The surface our binder covers is a lysine-rich patch where two loops, a little strand and the start of a helix come together. It belongs to the double-stranded RNA-binding (DRBM) domain of ribonuclease 3 from Streptococcus agalactiae serotype V.

Here is the target: DYKTSLQELLQSHGDVKIDYQVTNESGPAHAKEFEVTVSVNQENLSQGIGRSKKAAEQDAAKNALATLQ

And here is our starting binder, a 124-residue nanobody: EVQLVESGGGVVQPGRSLRLSCAASGFTFDDYIMHWVRQAPGKGLEWIGNIDEDGDAYYNPSLKSLVTISRDDSTNTLYLQMNSLRAEDTAIYYCARINPYSTSMDPFGALDYWGKGTLVTVSS

Every structure we discuss is a model, and every binding outcome is a prediction drawn from such models, not a measurement. Numbering runs sequentially along each chain, without an antibody scheme.

At the outset, the nanobody's CDR1 lies against target S52 and K54, CDR2 gathers around target K53, and CDR3 reaches target P28, H30 and R51. We compare each variant with the parent, meaning the best design so far.

We begin with I33V and E53D, a pair computed to be favorable, so it becomes the parent. In CDR1, valine rests on target S52 as isoleucine did. In CDR2, aspartate keeps glutamate's hydrogen bonds to the backbone of target K53 and K54 and adds contact with S52. Binder D52 now meets target F34, and binder Y58 bonds to target E25. The shorter side chains may seat the loops more closely, though we cannot divide the credit.

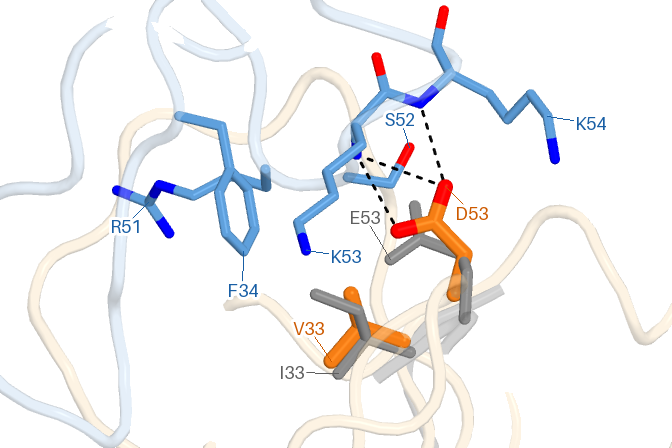
E53D and I33V beside target F34 and R51 through K54, with old side chains gray, new ones orange and target residues blue. Only one of the repeated predictions is pictured each time, with dashes for its possible hydrogen bonds; the text follows the consensus of the predictions, so the two can differ.

Next come D53W and N99Y, computed to be strongly unfavorable. In the parent, binder D53 bonds to the target backbone, while N99 in CDR3 only grazes target R51. The variant cannot be placed reliably, so we can only infer that tryptophan is a poor substitute for that small hydrogen-bond acceptor.

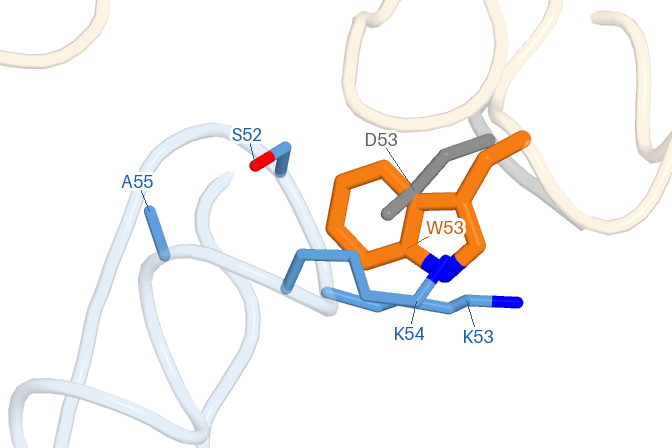
D53W laid onto the earlier design's pose, with target S52 through A55.

Y58L with P107E is computed to be favorable, and both carry forward. In CDR2, leucine gives up tyrosine's bond to target E25 but lies against A29 as well as K32. In CDR3, glutamate touches target H30 just as proline did. Binder H35 gains contact with target H30, while binder M105 loses its hold on H30 and A31. These trades do not clearly explain the gain.

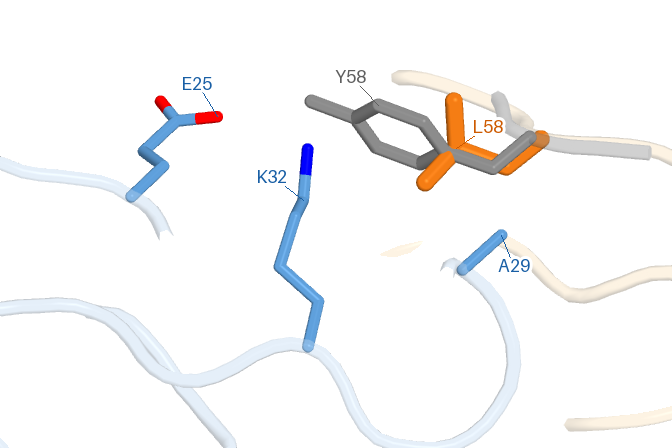
Y58L with target E25, A29 and K32.

Now we take L58Y together with I98L. The result is computed to be favorable and becomes the parent, with E107 retained. The returning tyrosine recovers its bond to target E25, and L98 in CDR3 sits against target R51, like the isoleucine before it. Binder M105 regains its contacts, and a backbone bond to target R51 passes from binder P100 to S102. Since each swap at position 58 has a companion mutation, we cannot rank tyrosine against leucine.

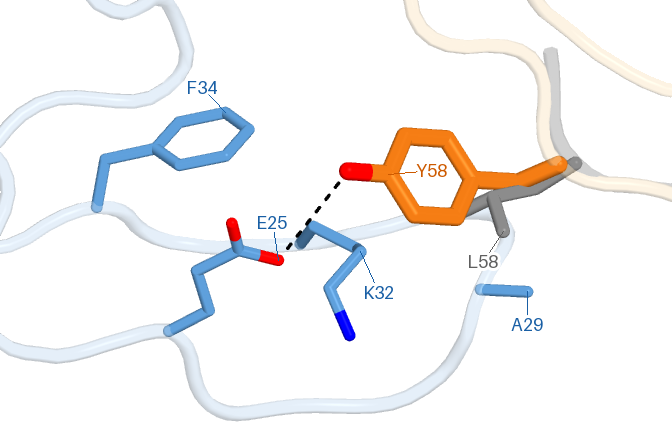
L58Y with target E25, A29, K32 and F34.

The variant carrying N50S and P100W is computed to be highly unfavorable. Tryptophan in CDR3 reaches target K54 and A55, where proline made little contact. But serine in CDR2 loses asparagine's hydrogen bond to the backbone of target A29, and binder D53 slips off target S52. Added bulk apparently fails to make up for a disturbed CDR2.

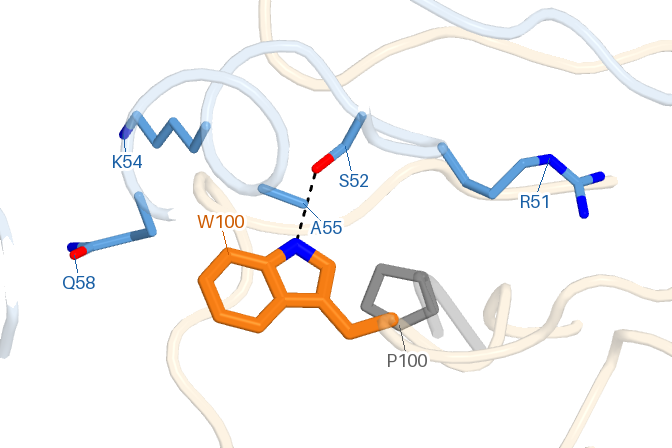
P100W with target R51, S52, K54, A55 and Q58.

Pairing D53W with D106H is computed to be strongly unfavorable. Binder D106, in CDR3, merely brushes target H30 in the parent, and the variant has no dependable binding orientation. With tryptophan failing alongside two different partners, suspicion falls on position 53.

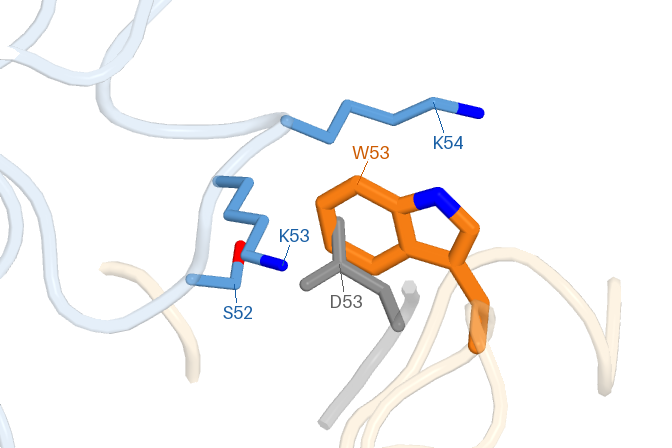
D53W with target S52, K53 and K54.

What about E107S and A110Q, both in CDR3? They are computed to be roughly neutral, and the parent stays. Serine preserves the contact with target H30. Glutamine bonds to the H30 backbone and to target R51, which alanine hardly reached. New hydrogen bonds need not improve a design, perhaps because polar groups must give up water to form them.

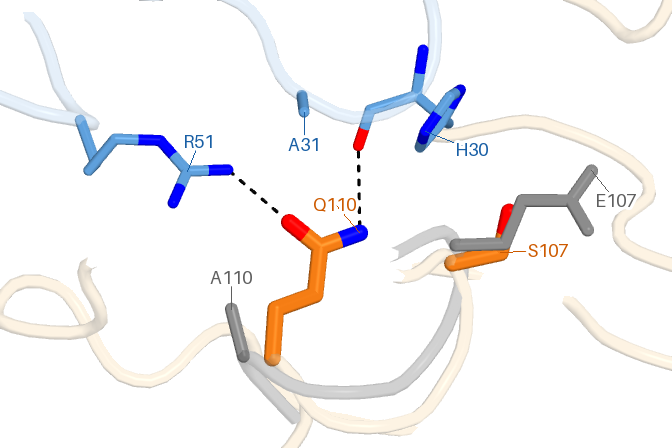
A110Q and E107S with target H30, A31 and R51.

In CDR2, D54N plus Y58T is computed to be very unfavorable. Asparagine removes the charge that paired with target K53, and threonine falls short of target E25 and K32. Binder D52 also loses its salt bridge to K53, and binder N50 its bond to target A29. Either mutation could be unsettling the whole loop.

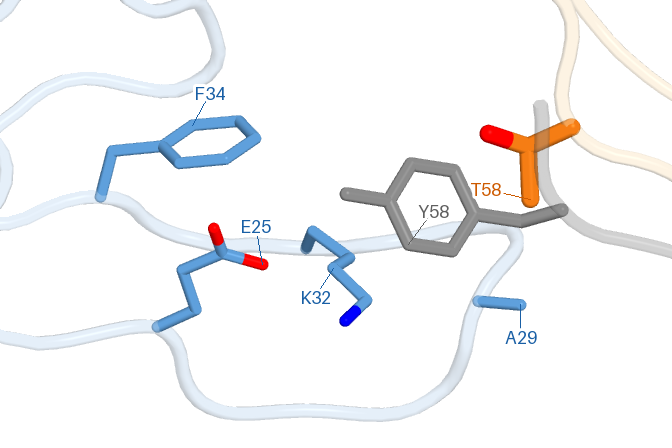
Y58T with target E25, A29, K32 and F34.

For D53Q with D106L, the outcome is computed to be strongly unfavorable, and no trustworthy complex emerges. Glutamine is about the size of the original glutamate, which did bond to the backbone of target K53 and K54. That points toward charge: the start of a helix exposes backbone NH groups that suit a carboxylate. Still, losing binder D106 may contribute.

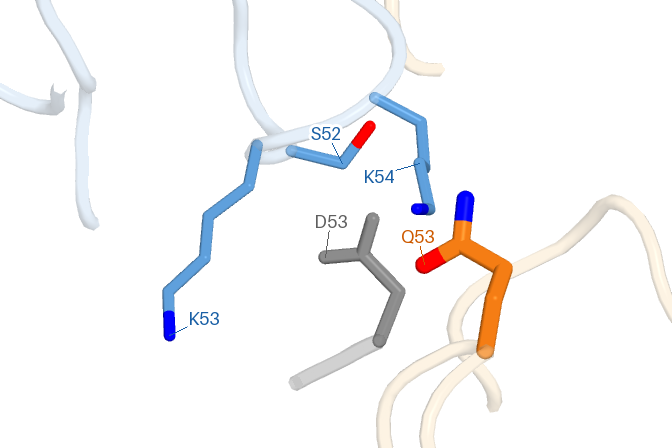
D53Q with target S52, K53 and K54.

D53I and D56N together are computed to be highly unfavorable. Isoleucine's side chain cannot accept hydrogen bonds from the target backbone, and asparagine cannot reproduce binder D56's salt bridge to target K53. The new contacts are too uncertain to read, but removing two CDR2 acids plausibly weakens the predicted attraction to this basic patch.

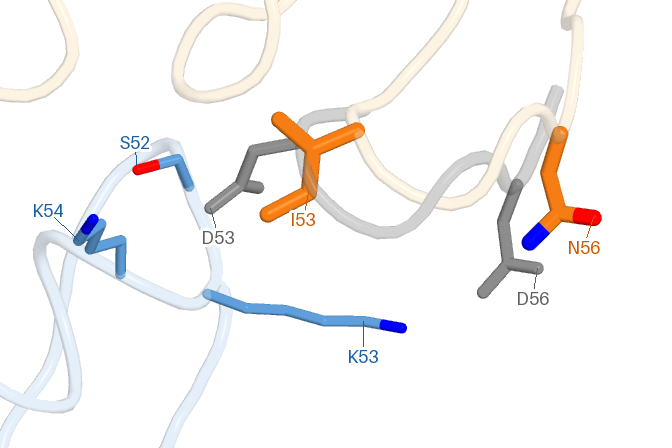
D53I and D56N with target S52, K53 and K54.

Over in CDR3, S104T with E107V is computed to be unfavorable. Threonine keeps the backbone bond to target R51, and valine still touches target H30. What disappears is binder M105's backbone bond to H30. Both new side chains branch close to the backbone, which may alter the loop's shape.

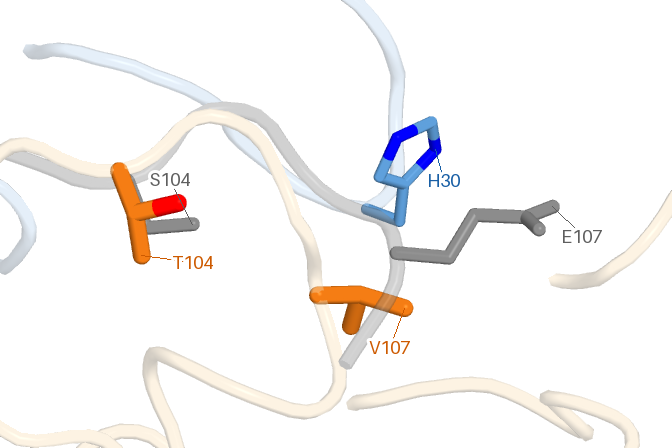
S104T and E107V with target H30.

Combine V33T with M105Y, and the change is computed to be unfavorable. Threonine is valine's size but more polar, and it scarcely meets target S52. Tyrosine bonds to target E33 and leans on R51, abandoning methionine's contacts with target H30 and A31. Either loss could outweigh the new contacts.

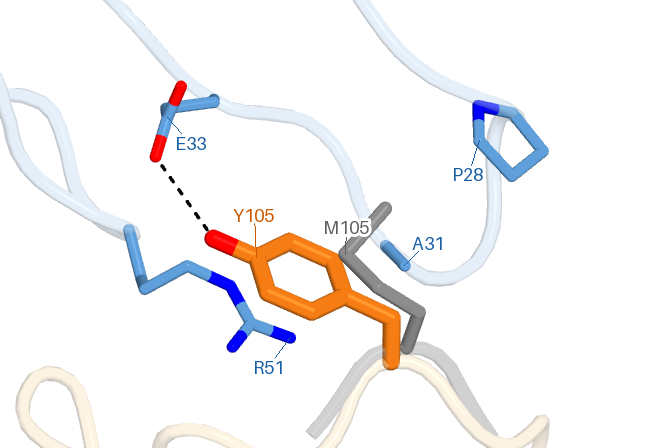
M105Y with target P28, A31, E33 and R51.

D31W with D54E is computed to make little difference, so we keep the parent. In CDR1, tryptophan exchanges a salt bridge to target K54 for packing against K54 and Q58, while binder D53 picks up a bridge to that lysine. Binder E54 still pairs with target K53 but approaches the like charge of target E57. Gains and costs may cancel.

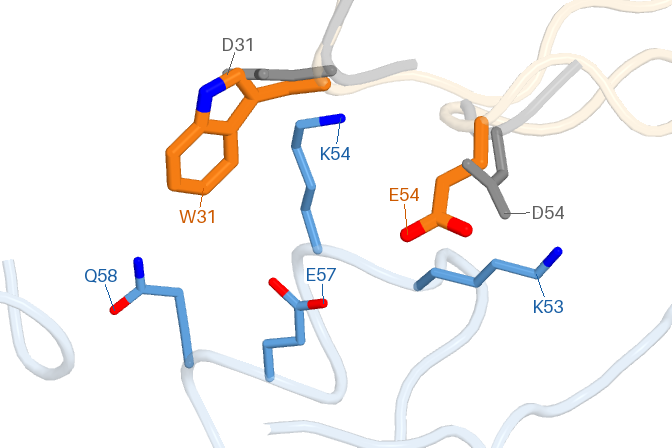
D31W and D54E with target K53, K54, E57 and Q58.

Then we have D52E and M105F, computed to be unfavorable. The longer CDR2 acid stays against target F34 but trades its salt bridge with target K53 for a backbone bond, and binder D53 loses its hold on that lysine. Phenylalanine, like tyrosine, leaves target H30 and A31 for R51. Keeping the charge evidently does not guarantee keeping the geometry.

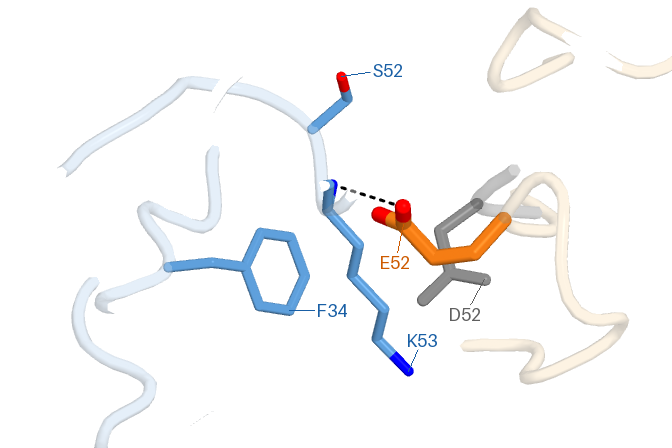
D52E with target F34, S52 and K53.

Y58A alongside S104G is computed to be unfavorable. Glycine retains serine's bond to target R51, which needs only backbone. Alanine, however, loses target E25 and K32, and binder M105 lifts off target A31. The missing tyrosine is a likely cause, although glycine may also loosen CDR3.

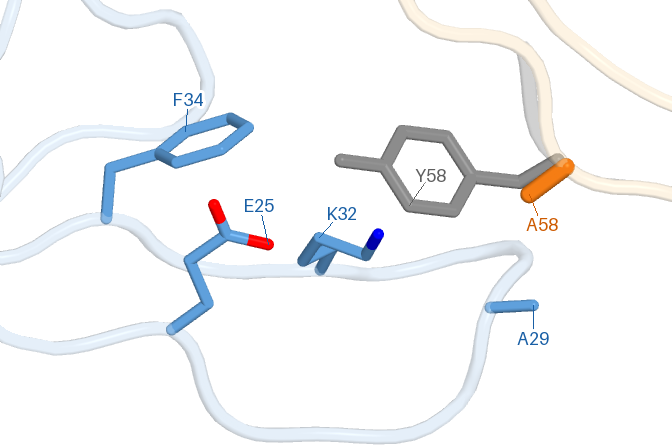
Y58A with target E25, A29, K32 and F34.

With D53K and A110Q, the variant is computed to be strongly unfavorable and finds no convincing position on the target. We have seen A110Q tolerated in another pairing, so the lysine is the likelier culprit. It would put a positive charge beside target K53 and K54, where aspartate accepted backbone hydrogen bonds.

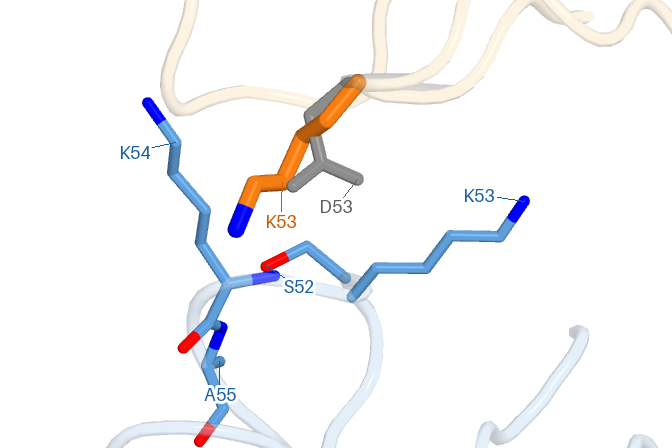
D53K laid onto the earlier design's pose, with target S52 through A55.

Y58D and A110G are computed to be about neutral and are not kept. Aspartate loses the bond to target E25 but touches A29 and forms a salt bridge with K32. Glycine gives up only a glancing contact with target R51. Notice that tyrosine, leucine and aspartate all engage target K32, whereas threonine and alanine do not. Reaching that lysine may matter more than having a ring.

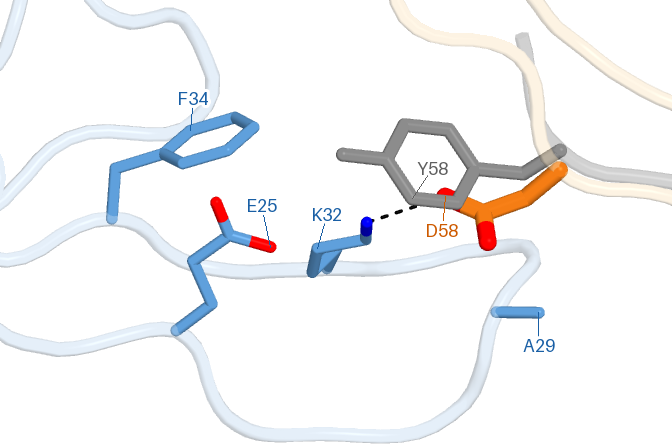
Y58D with target E25, A29, K32 and F34.

The CDR2 pair N50D and D56Y is computed to be very unfavorable. Binder D50 bridges to target K32 in place of the backbone bond to A29, and Y56 drops the salt bridge to target K53 without finding a steady partner. Binder V33 and D53 both leave target S52. The loop's net charge is unchanged, suggesting that the placement of its acids matters.

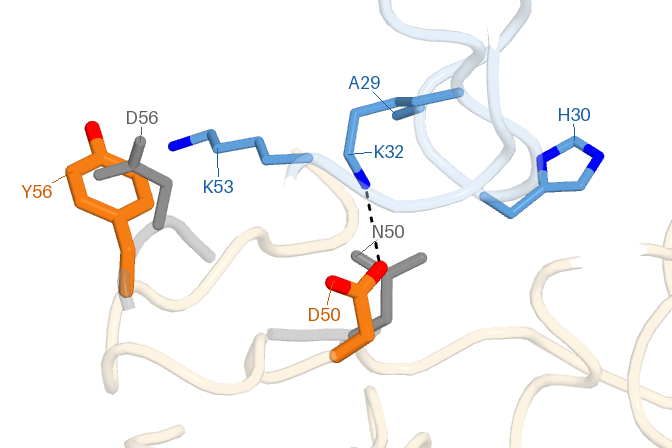
N50D and D56Y with target A29, H30, K32 and K53.

In CDR1, D30W with V33A is computed to be unfavorable. Tryptophan only skims target K54, from a position that had no stable contact. Alanine loses valine's packing against target S52, and binder D53 disengages from target S52 and K53. Valine may help support the neighboring CDR2 contacts.

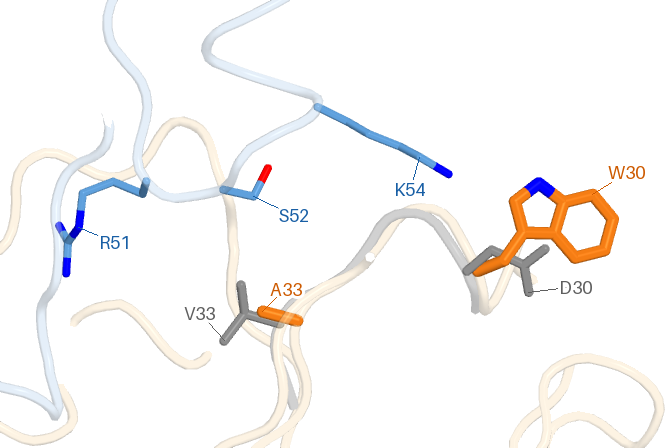
V33A and D30W with target R51, S52 and K54.

Our best design is therefore the fourth variant, carrying I33V, E53D, I98L and P107E. It is computed to be far more favorable than the start, with moderate confidence in the modeled interface.

Its sequence is: EVQLVESGGGVVQPGRSLRLSCAASGFTFDDYVMHWVRQAPGKGLEWIGNIDDDGDAYYNPSLKSLVTISRDDSTNTLYLQMNSLRAEDTAIYYCARLNPYSTSMDEFGALDYWGKGTLVTVSS

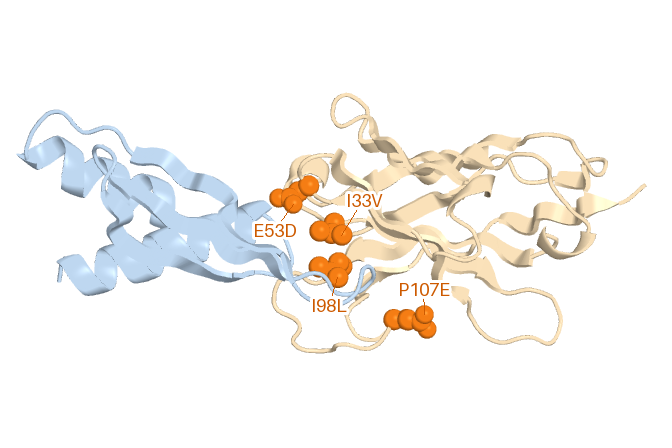
The whole final complex, with the target pale blue, the binder pale orange and side chains that differ from the start as orange spheres.

So what does this target want? Bearing in mind that the mutations come in pairs, the predictions favor a precisely arranged acidic CDR2: D53 against the backbone of target K53 and K54, with binder D52, D54 and D56 pairing with the K53 side chain. They favor binder N50 bonded to the backbone of target A29, a compact hydrophobe such as V33 against target S52, and a residue at binder position 58 that reaches target K32. In CDR3, they favor L98 and the backbone of S102 and S104 holding target R51, with a flexible M105 beside target H30 and A31. Binder E107 and framework W47 also cover H30.

The predictions argue against neutral or positive residues at binder position 53, removing or relocating CDR2 acids, alanine or threonine at 33 or 58, and aromatics at 105. On this surface, they favor preserving the CDR2 network over adding contacts around it.